We began with a 67-residue minibinder that laid two helices against its target, an FAD-binding domain-containing protein from Pseudomonadota.

Here is the starting design: EDPIERFRRKGLDTVFEALDVVDELEAAGGDDEDLIRRIRFLYGAAYIYLQFYFQSYANRDIIKEMQ

And here is the target: MPDYDVLIVGGGPVGAALARGLRDGRSVALLEARPEDALPLDPRPIALSHGSRLILDRLGVWEALKPATPIARIHISQRGGFGQVELDHEEAGLPALGYVVDYSRLSAHLSELLPGACDYFKGASVLTIGSEADAARVDYQVGTTLAQATARLVAVADGGALRGVAQARTRDYQQVAVTAEVTSSRPHRNVAYERFTPDGPLALLPSGERLALVWSTKPARAQQLCIMAEREFLHDLQQAFGQRLGTFEAASSRASFPLTLKVAGSLPVSRAIVLGNAAQTLHPVAGQGFNLGLRDAWELSTAINAAASEEIGAASMLAAFAARRRVDRGGGIWFTDILVRLFSNDIGPLRVARGMGLALLGAVPPVKDFVVRRMTFGARG

Here is the predicted structure of the unmutated complex.
Amino acid sequence: MPDYDVLIVGGGPVGAALARGLRDGRSVALLEARPEDALPLDPRPIALSHGSRLILDRLGVWEALKPATPIARIHISQRGGFGQVELDHEEAGLPALGYVVDYSRLSAHLSELLPGACDYFKGASVLTIGSEADAARVDYQVGTTLAQATARLVAVADGGALRGVAQARTRDYQQVAVTAEVTSSRPHRNVAYERFTPDGPLALLPSGERLALVWSTKPARAQQLCIMAEREFLHDLQQAFGQRLGTFEAASSRASFPLTLKVAGSLPVSRAIVLGNAAQTLHPVAGQGFNLGLRDAWELSTAINAAASEEIGAASMLAAFAARRRVDRGGGIWFTDILVRLFSNDIGPLRVARGMGLALLGAVPPVKDFVVRRMTFGARG
Amino acid sequence: EDPIERFRRKGLDTVFEALDVVDELEAAGGDDEDLIRRIRFLYGAAYIYLQFYFQSYANRDIIKEMQ
């Protein structure tokens, strides 16, 4: 008999959401590699979808994330040209297009609730995951002490850190996101801004009374932006964004992170599965990586809660889960690749410009037959 | 109008507008920088509309179930 019904690897928000979604009567453990005395995560903004808000509310954690700043509109523009587009939450039929929260606060709050939801082990680093007849086995280390646990199902939710168990495909976009909280002279009025530049997108998300900046650019430029004096930083930001928010008056400490896409392969272990295998995205208002991972956690918890104990982790259960998640996960990868191609490719050649149109239409399956006819006969109408 | 369909329609309309500008670029000799910037902008806007369409479609069941 396995030690646990479910063993969760990784205590980030995705793993914690899974643990909280499991009903009473399941035996659950969670192994988190970060030690008990680890410093808090750095603050960073994330845009939650309405679906993610609903999941977090059902898990009883949405109220603790207040203030969460709703996005009422998204304003899209470009540097060096005319034209603008706005997306309004009323057109979407939603109370907001998204919600800006602090990822570190979300993660900390979910972690604080773990001792009531599962056997919670900090400082536990997973070394290997193997199979037994009716269980998966996890070998892990706490300090210098080796330990082992068995479970009907092992769910890996460590953001791809466990490299030796599942091969991840990594796409390096040769870009770095610079983040900061900035103060503008005009209020944001719950508008998120996405401004396209030759070097990458510049996003400003409403965050309380301030704006959360996500500025994607080439690595050398990102390094400069992080170390230059605040006055120079605000000047460069003003030049890149323009005047729609008035003047930029102050910025918090700047941070950066590389923009990569990591897609976990399947685990070569029965009774084990990877959650949240989509990587970070460049589209700040969508929050693709976390929103997809949270949905994975919810769907898996729902499947486990509906299953008899002996069915937990069975191949049929995992295959049904994978099938349900295939389209959403694939879409996340597709849209990330399209976004990178918009900024990495010179679209001046007519072939490339037409090819981008086909790529965008290909993300909408019901339209494929129409797209084939139009591209076959051209745009003659 | 169904909001999911509105996202799809706006996204598709924006892609087709961009393709019309590509035809203008071809007629202008293929090197008009203002047209190239306009094409990039239109594709960026279409990307955002279509991403919201896709996410709304993927989330429609959970939104309906939990409301």
């Amino acid at each position: 008999m396995p030690d646990y019904d479910v063993l969760i690897v990784g205590g980030g928000p995705v793993g914690a959401a899974l643990a909280r979604g499991l009903r009473d009567g399941r035996s659950v453990a969670l192994l988190e590699a970060r030690p008990e005395d680890a410093l808090p995560l750095d603050p960073r903004p994330i845009a939650l979808s309405h679906g993610s808000r609903l999941i977090l509310d059902r898990l009883g954690v949405w109220e603790a994330l207040k203030p969460a700043t709703p996005i009422a509109r998204i304003h899209i523009s470009q540097r060096g040209g005319f034209g603008q587009v706005e997306l309004d939450h009323e057109e979407a039929g939603l109370p907001a297009l998204g919600y800006v929260v602090d990822y570190s606060r979300l993660s900390a709050h979910l972690s604080e609730l773990l001792p009531g939801a599962c056997d919670y082990f900090k400082g536990a680093s997973v070394l290997t995951i193997g199979s037994e007849a009716d269980a998966a086995r996890v070998d892990y280390q706490v300090g210098t002490t080796l330990a082992q646990a068995t479970a009907r199902l092992v769910a890996v939710a460590d953001g791809g850190a466990l490299r030796g168990v599942a091969q991840a495909r990594t796409r390096d976009y040769q870009q770095v996101a610079v983040t900061a909280e900035v103060t503008s002279s005009r209020p944001h009025r719950n508008v998120a801004y996405e401004r396209f530049t030759p070097d990458g997108p510049l996003a400003l998300l409403p965050s309380g009374e301030r704006l959360a900046l996500v500025w994607s650019t080439k690595p050398a430029r990102a390094q400069q932006l992080c170390i230059m004096a605040e006055r120079e930083f605000l000047h460069d930001l003003q030049q890149a964004f323009g005047q729609r928010l008035g003047t930029f008056e102050a910025a918090s400490s700047r941070a950066s992170f590389p923009l990569t896409l990591k897609v976990a392969g399947s685990l070569p272990v029965s009774r084990a599965i990877v959650l949240g295998n989509a990587a970070q995205t460049l589209h700040p208002v969508a929050g693709q990586g976390f929103n997809l991972g949270l949905r994975d956690a919810w769907e898996l918890s729902t499947a486990i809660n509906a299953a008899a104990s002996e069915e937990i982790g069975a191949a049929s259960m995992l295959a049904a889960f994978a099938a349900r998640r295939r389209v959403d996960r694939g879409g996340g990868i597709w849209f990330t690749d399209i976004l990178v191609r918009l900024f990495s490719n010179d679209i001046g050649p007519l072939r490339v410009a037409r090819g981008m149109g086909l790529a965008l239409l290909g993300a909408v399956p019901p339209v494929k037959d129409f797209v084939v006819r139009r591209m076959t006969f051209g745009a003659r109408g | 109008e169904d909001p999911i369909e509105r996202f799809r329609r706006k996204g598709l309309d924006t892609v087709f507008e961009a393709l019309d500008v590509v035809d203008e670029l071809e007629a202008a000799g293929g090197d008009d920088e203002d047209l190239i910037r306009r094409i990039r902008f239109l594709y960026g806007a279409a990307y955002i509309y279509l991403q919201f369409y896709f996410q709304s479609y993927a989330n429609r069941d959970i939104i309906k179930e939990m409301q």

Every structure and every effect on binding described here came from computation, with no experiment behind it.

Along the binder's first helix, V15 and F16 rested against target L361, while D23 and E26 formed salt bridges with target R354. The second helix ran across a broad, largely nonpolar surface, setting F41 against target I76, Y43 against L360 and Y47 against F335. Its far end reached target L54, I55 and W298. Each step altered the best design so far and was compared with it.

## Step 1: A45Y+M66T

Both changes fell on the binder's second helix, where A45 touched target V85 and M66 lay against target L54, I55, R58 and W298.

Computed binding stayed about level, so we kept the starting design. The tyrosine reached target I76 as well as V85, while the short threonine held only L54. A gain at one site may have offset a loss at the other, though neither change was tried alone.

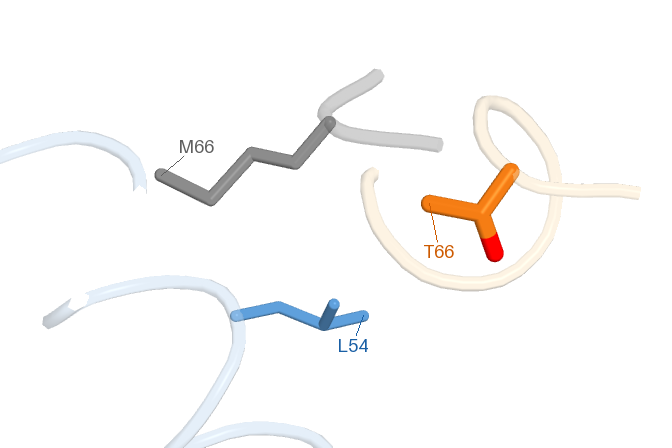
M66T beside target L54, with the old binder overlaid on the new pose, the old side chain in gray, the new in orange and the target in blue. Only one of the repeated predictions is pictured each time, with dashes for its possible hydrogen bonds; only those that persist from model to model count as bonds in the text.

## Step 2: M66L

The same methionine, on the patch formed by target L54, I55, R58 and W298, now became leucine.

Predicted affinity increased, and M66L was carried forward. Leucine kept hold of target L54, I55 and W298. It is branched and less flexible than methionine, so it may have covered this nonpolar patch while giving up less freedom of movement.

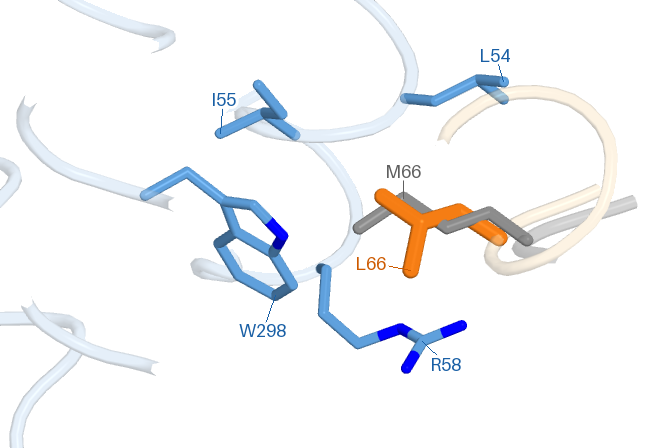
M66L among target L54, I55, R58 and W298.

## Step 3: E26D+G30H

Binder E26 leaned on target L350 and paired with R354. G30, in the binder's loop, only grazed target G348.

The pair made little difference to computed binding and was set aside. Aspartate preserved the glutamate's contacts, suggesting that the salt bridge tolerated a shorter acid. Histidine also reached target L350, with no evident benefit.

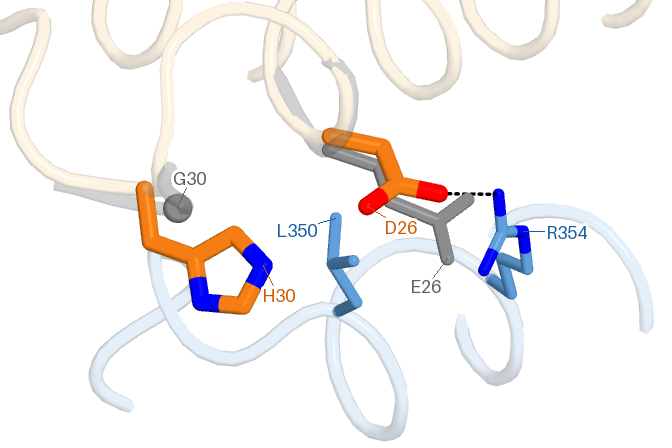
E26D+G30H next to target L350 and R354.

## Step 4: I48Y

Midway along the second helix, binder I48 sat against target I76 and L87.

With tyrosine there, predicted affinity was essentially unchanged, and isoleucine stayed. The ring kept both neighbours and added a hydrogen bond to target E194, while binder Y47 lost its bond to the backbone of target F335. One bond may simply have been traded for another.

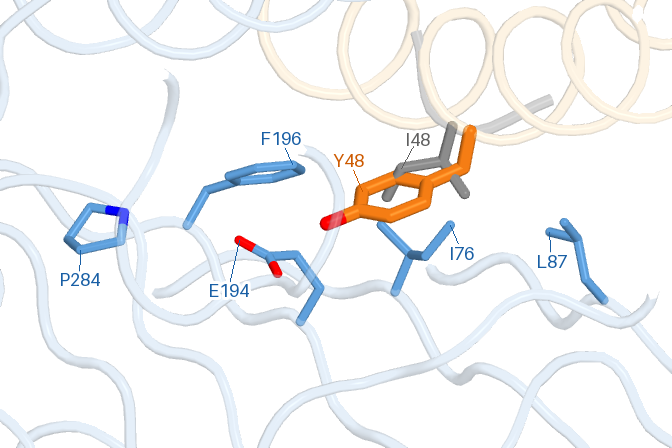
I48Y with target I76, L87, E194 and F196.

## Step 5: Y47F+F54P

Binder Y47 hydrogen-bonded to the backbone of target F335 and nestled among F335, I338, L339 and L360. Binder F54 covered target V327, D328, G331, F335 and P365.

Computed binding went down sharply, and both changes were dropped. Phenylalanine at 47, lacking the hydroxyl, lost the hydrogen bond and also its contact with target I338. Proline at 54 had no lasting contact with the target. Proline also interrupts a helix's backbone hydrogen bonding, making it a plausible cause, but this step could not separate the two changes.

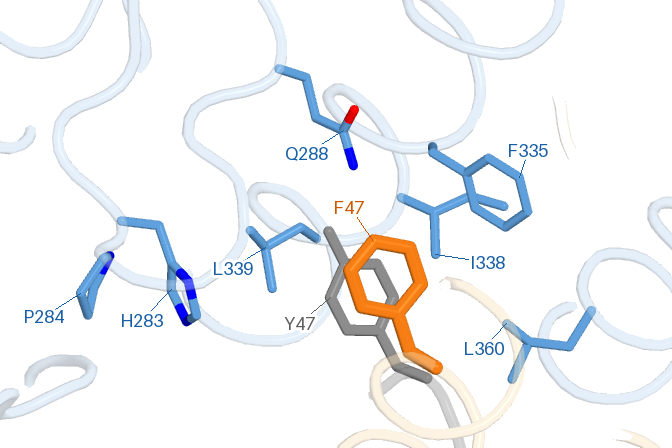
Y47F near target F335, I338, L339 and L360.

## Step 6: I63Y

Near the binder's C-terminus, I63 rested on target H50 and L54.

Swapping in tyrosine decreased predicted affinity, so isoleucine remained. The ring touched the same residues plus target G51, while binder I62 lost its contact with that glycine. The larger side chain may have crowded its neighbours, although the contacts gave no clear explanation.

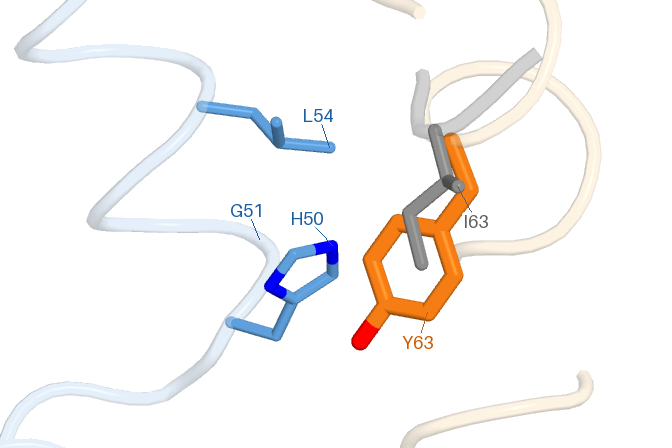
I63Y against target H50, G51 and L54.

## Step 7: V22W+A58Q

On the first helix, binder V22 touched target A353 and R354. On the second, A58 touched target D328 and hydrogen-bonded through its own backbone to target R295.

Computed binding went down, and neither change was kept. Glutamine preserved the alanine's contacts, and tryptophan added target L350. Elsewhere, binder I36, R40 and A45 lost interactions with target G348, L342 and V85, respectively. Perhaps the bulky tryptophan shifted the binder's seating, but the glutamine could also have contributed.

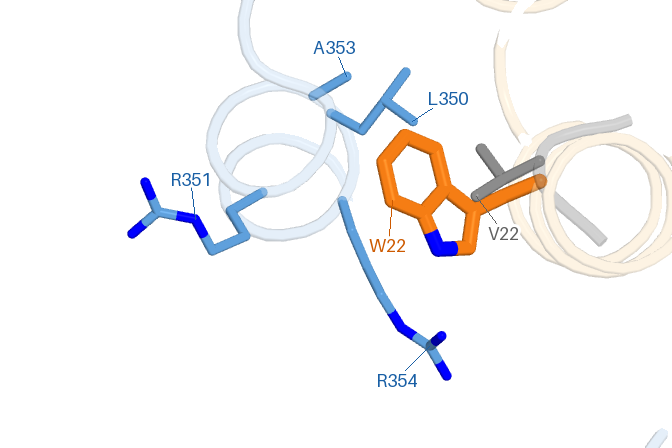
V22W alongside target L350, R351, A353 and R354.

## Step 8: A45V

We returned to binder A45, whose methyl group met target V85.

Valine increased predicted affinity and joined M66L in the best design so far. Its partner was still target V85, so the likely reason was a snugger fit against the same surface. Tyrosine had brought no net gain here, but it had come together with M66T, leaving the size limit uncertain.

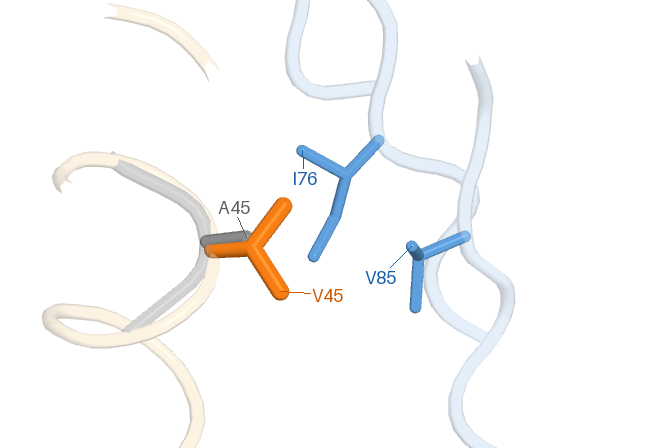
A45V facing target I76 and V85.

## Step 9: E26D+R37E

Binder E26, the partner of target L350 and R354, was shortened again. With it came a charge reversal at binder R37, which touched target G80 and hydrogen-bonded to its backbone.

Computed binding hardly moved, and the best design so far stood. Aspartate again held the salt bridge, while the new glutamate hydrogen-bonded to target Q78. That alternative attachment to the target may have made up for losing G80.

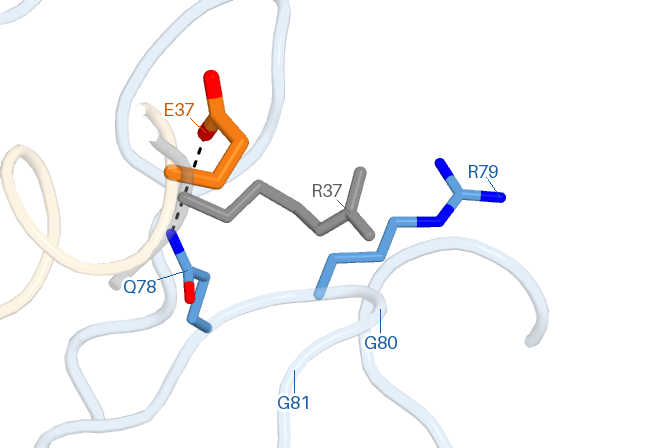
R37E by target Q78, R79, G80 and G81.

## Step 10: R37Q+Y49V

This time binder R37, on target G80, became a neutral amide. Binder Y49, which spanned target V85 and L87, became valine.

Predicted affinity remained much the same, and the pair was left behind. Glutamine only brushed target Q78, and valine retained just L87. Either the lost contacts mattered little, or new ones, such as binder Y57 on target P365, compensated.

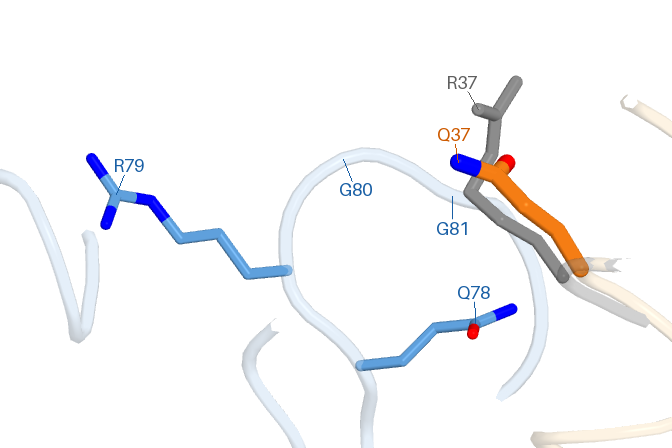
R37Q near the target stretch from Q78 to G81.

## Step 11: R40K

Binder R40 lay along target L342, F343 and I347 and donated a hydrogen bond to the backbone of L342.

Lysine left computed binding about where it was, so arginine stayed. The new side chain kept only target I347, which binder Y43 now touched too. The arginine's hydrogen bond therefore seemed dispensable, at least with another long, positive side chain in its place.

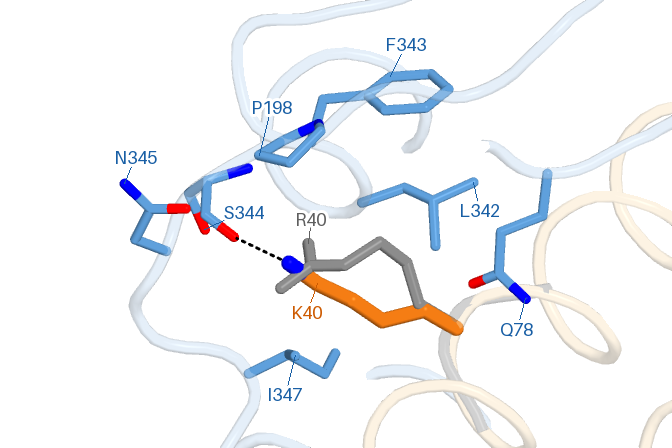
R40K with target L342, F343 and I347.

## Step 12: Q51G+N59E

Binder Q51 touched target F335 and hydrogen-bonded to Q288, while binder N59 hydrogen-bonded to target R295.

Computed binding went up, and both changes were carried forward. The new glycine made almost no contact. The glutamate hydrogen-bonded to target S49 and the backbone of target G51, at the start of a helix. Exposed backbone NH groups at such sites suit a negative charge, which could explain the gain, though neither change was tested separately.

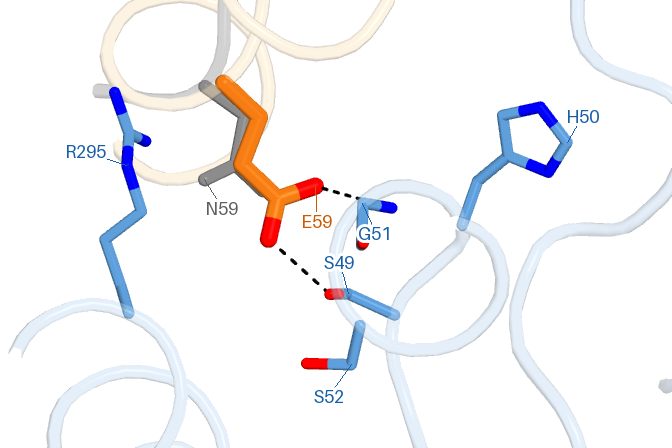
N59E among target S49, H50, G51, S52 and R295.

## Step 13: F7L

Near the binder's N-terminus, F7 sat on target L87 and A92.

There was no appreciable shift in predicted affinity, and phenylalanine was retained. Leucine reached the same target residues, suggesting that this spot needed nonpolar bulk more than an aromatic ring.

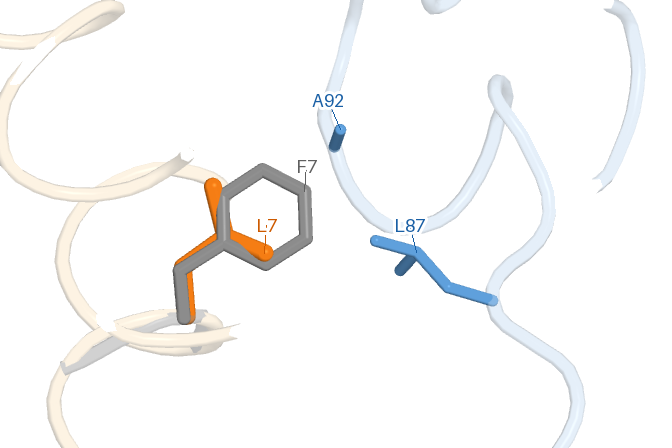
F7L beside target L87 and A92.

## What the predictions favored

The best design overall carried A45V+Q51G+N59E+M66L, and its predicted affinity was far above that of the start.

Here is its sequence: EDPIERFRRKGLDTVFEALDVVDELEAAGGDDEDLIRRIRFLYGVAYIYLGFYFQSYAERDIIKELQ

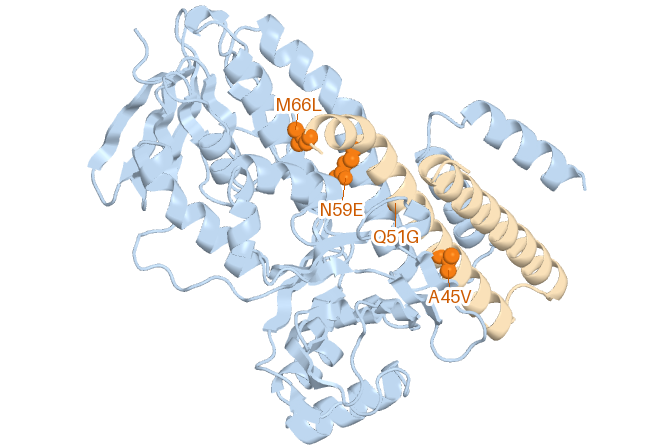
The whole final complex, with the target in pale blue, the binder in pale orange and the side chains that differ from the start as orange spheres.

The modelled interface rested on a long nonpolar face. Binder F41, I48 and F52 covered the target's strands around I76 and L87, while V15, Y43, Y47, L50 and F54 met its helices around F335 and L360. Several of these were never varied, so their importance was inferred from contacts alone.

On the binder, the predictions favored valine at 45, leucine at 66, and glutamate at 59 together with glycine at 51. They accepted either acid at 26 opposite target R354, phenylalanine or leucine at 7, isoleucine or tyrosine at 48, either arginine or lysine at 40, and varied polar residues at 37.

They argued against tyrosine at 63, against V22W+A58Q, and most strongly against Y47F+F54P. For this target, then, the predictions favored keeping the aromatic residues at 47 and 54 on an unbroken helix, fitting medium-sized branched side chains to the nonpolar patches, and avoiding bulk added merely to touch more of the surface.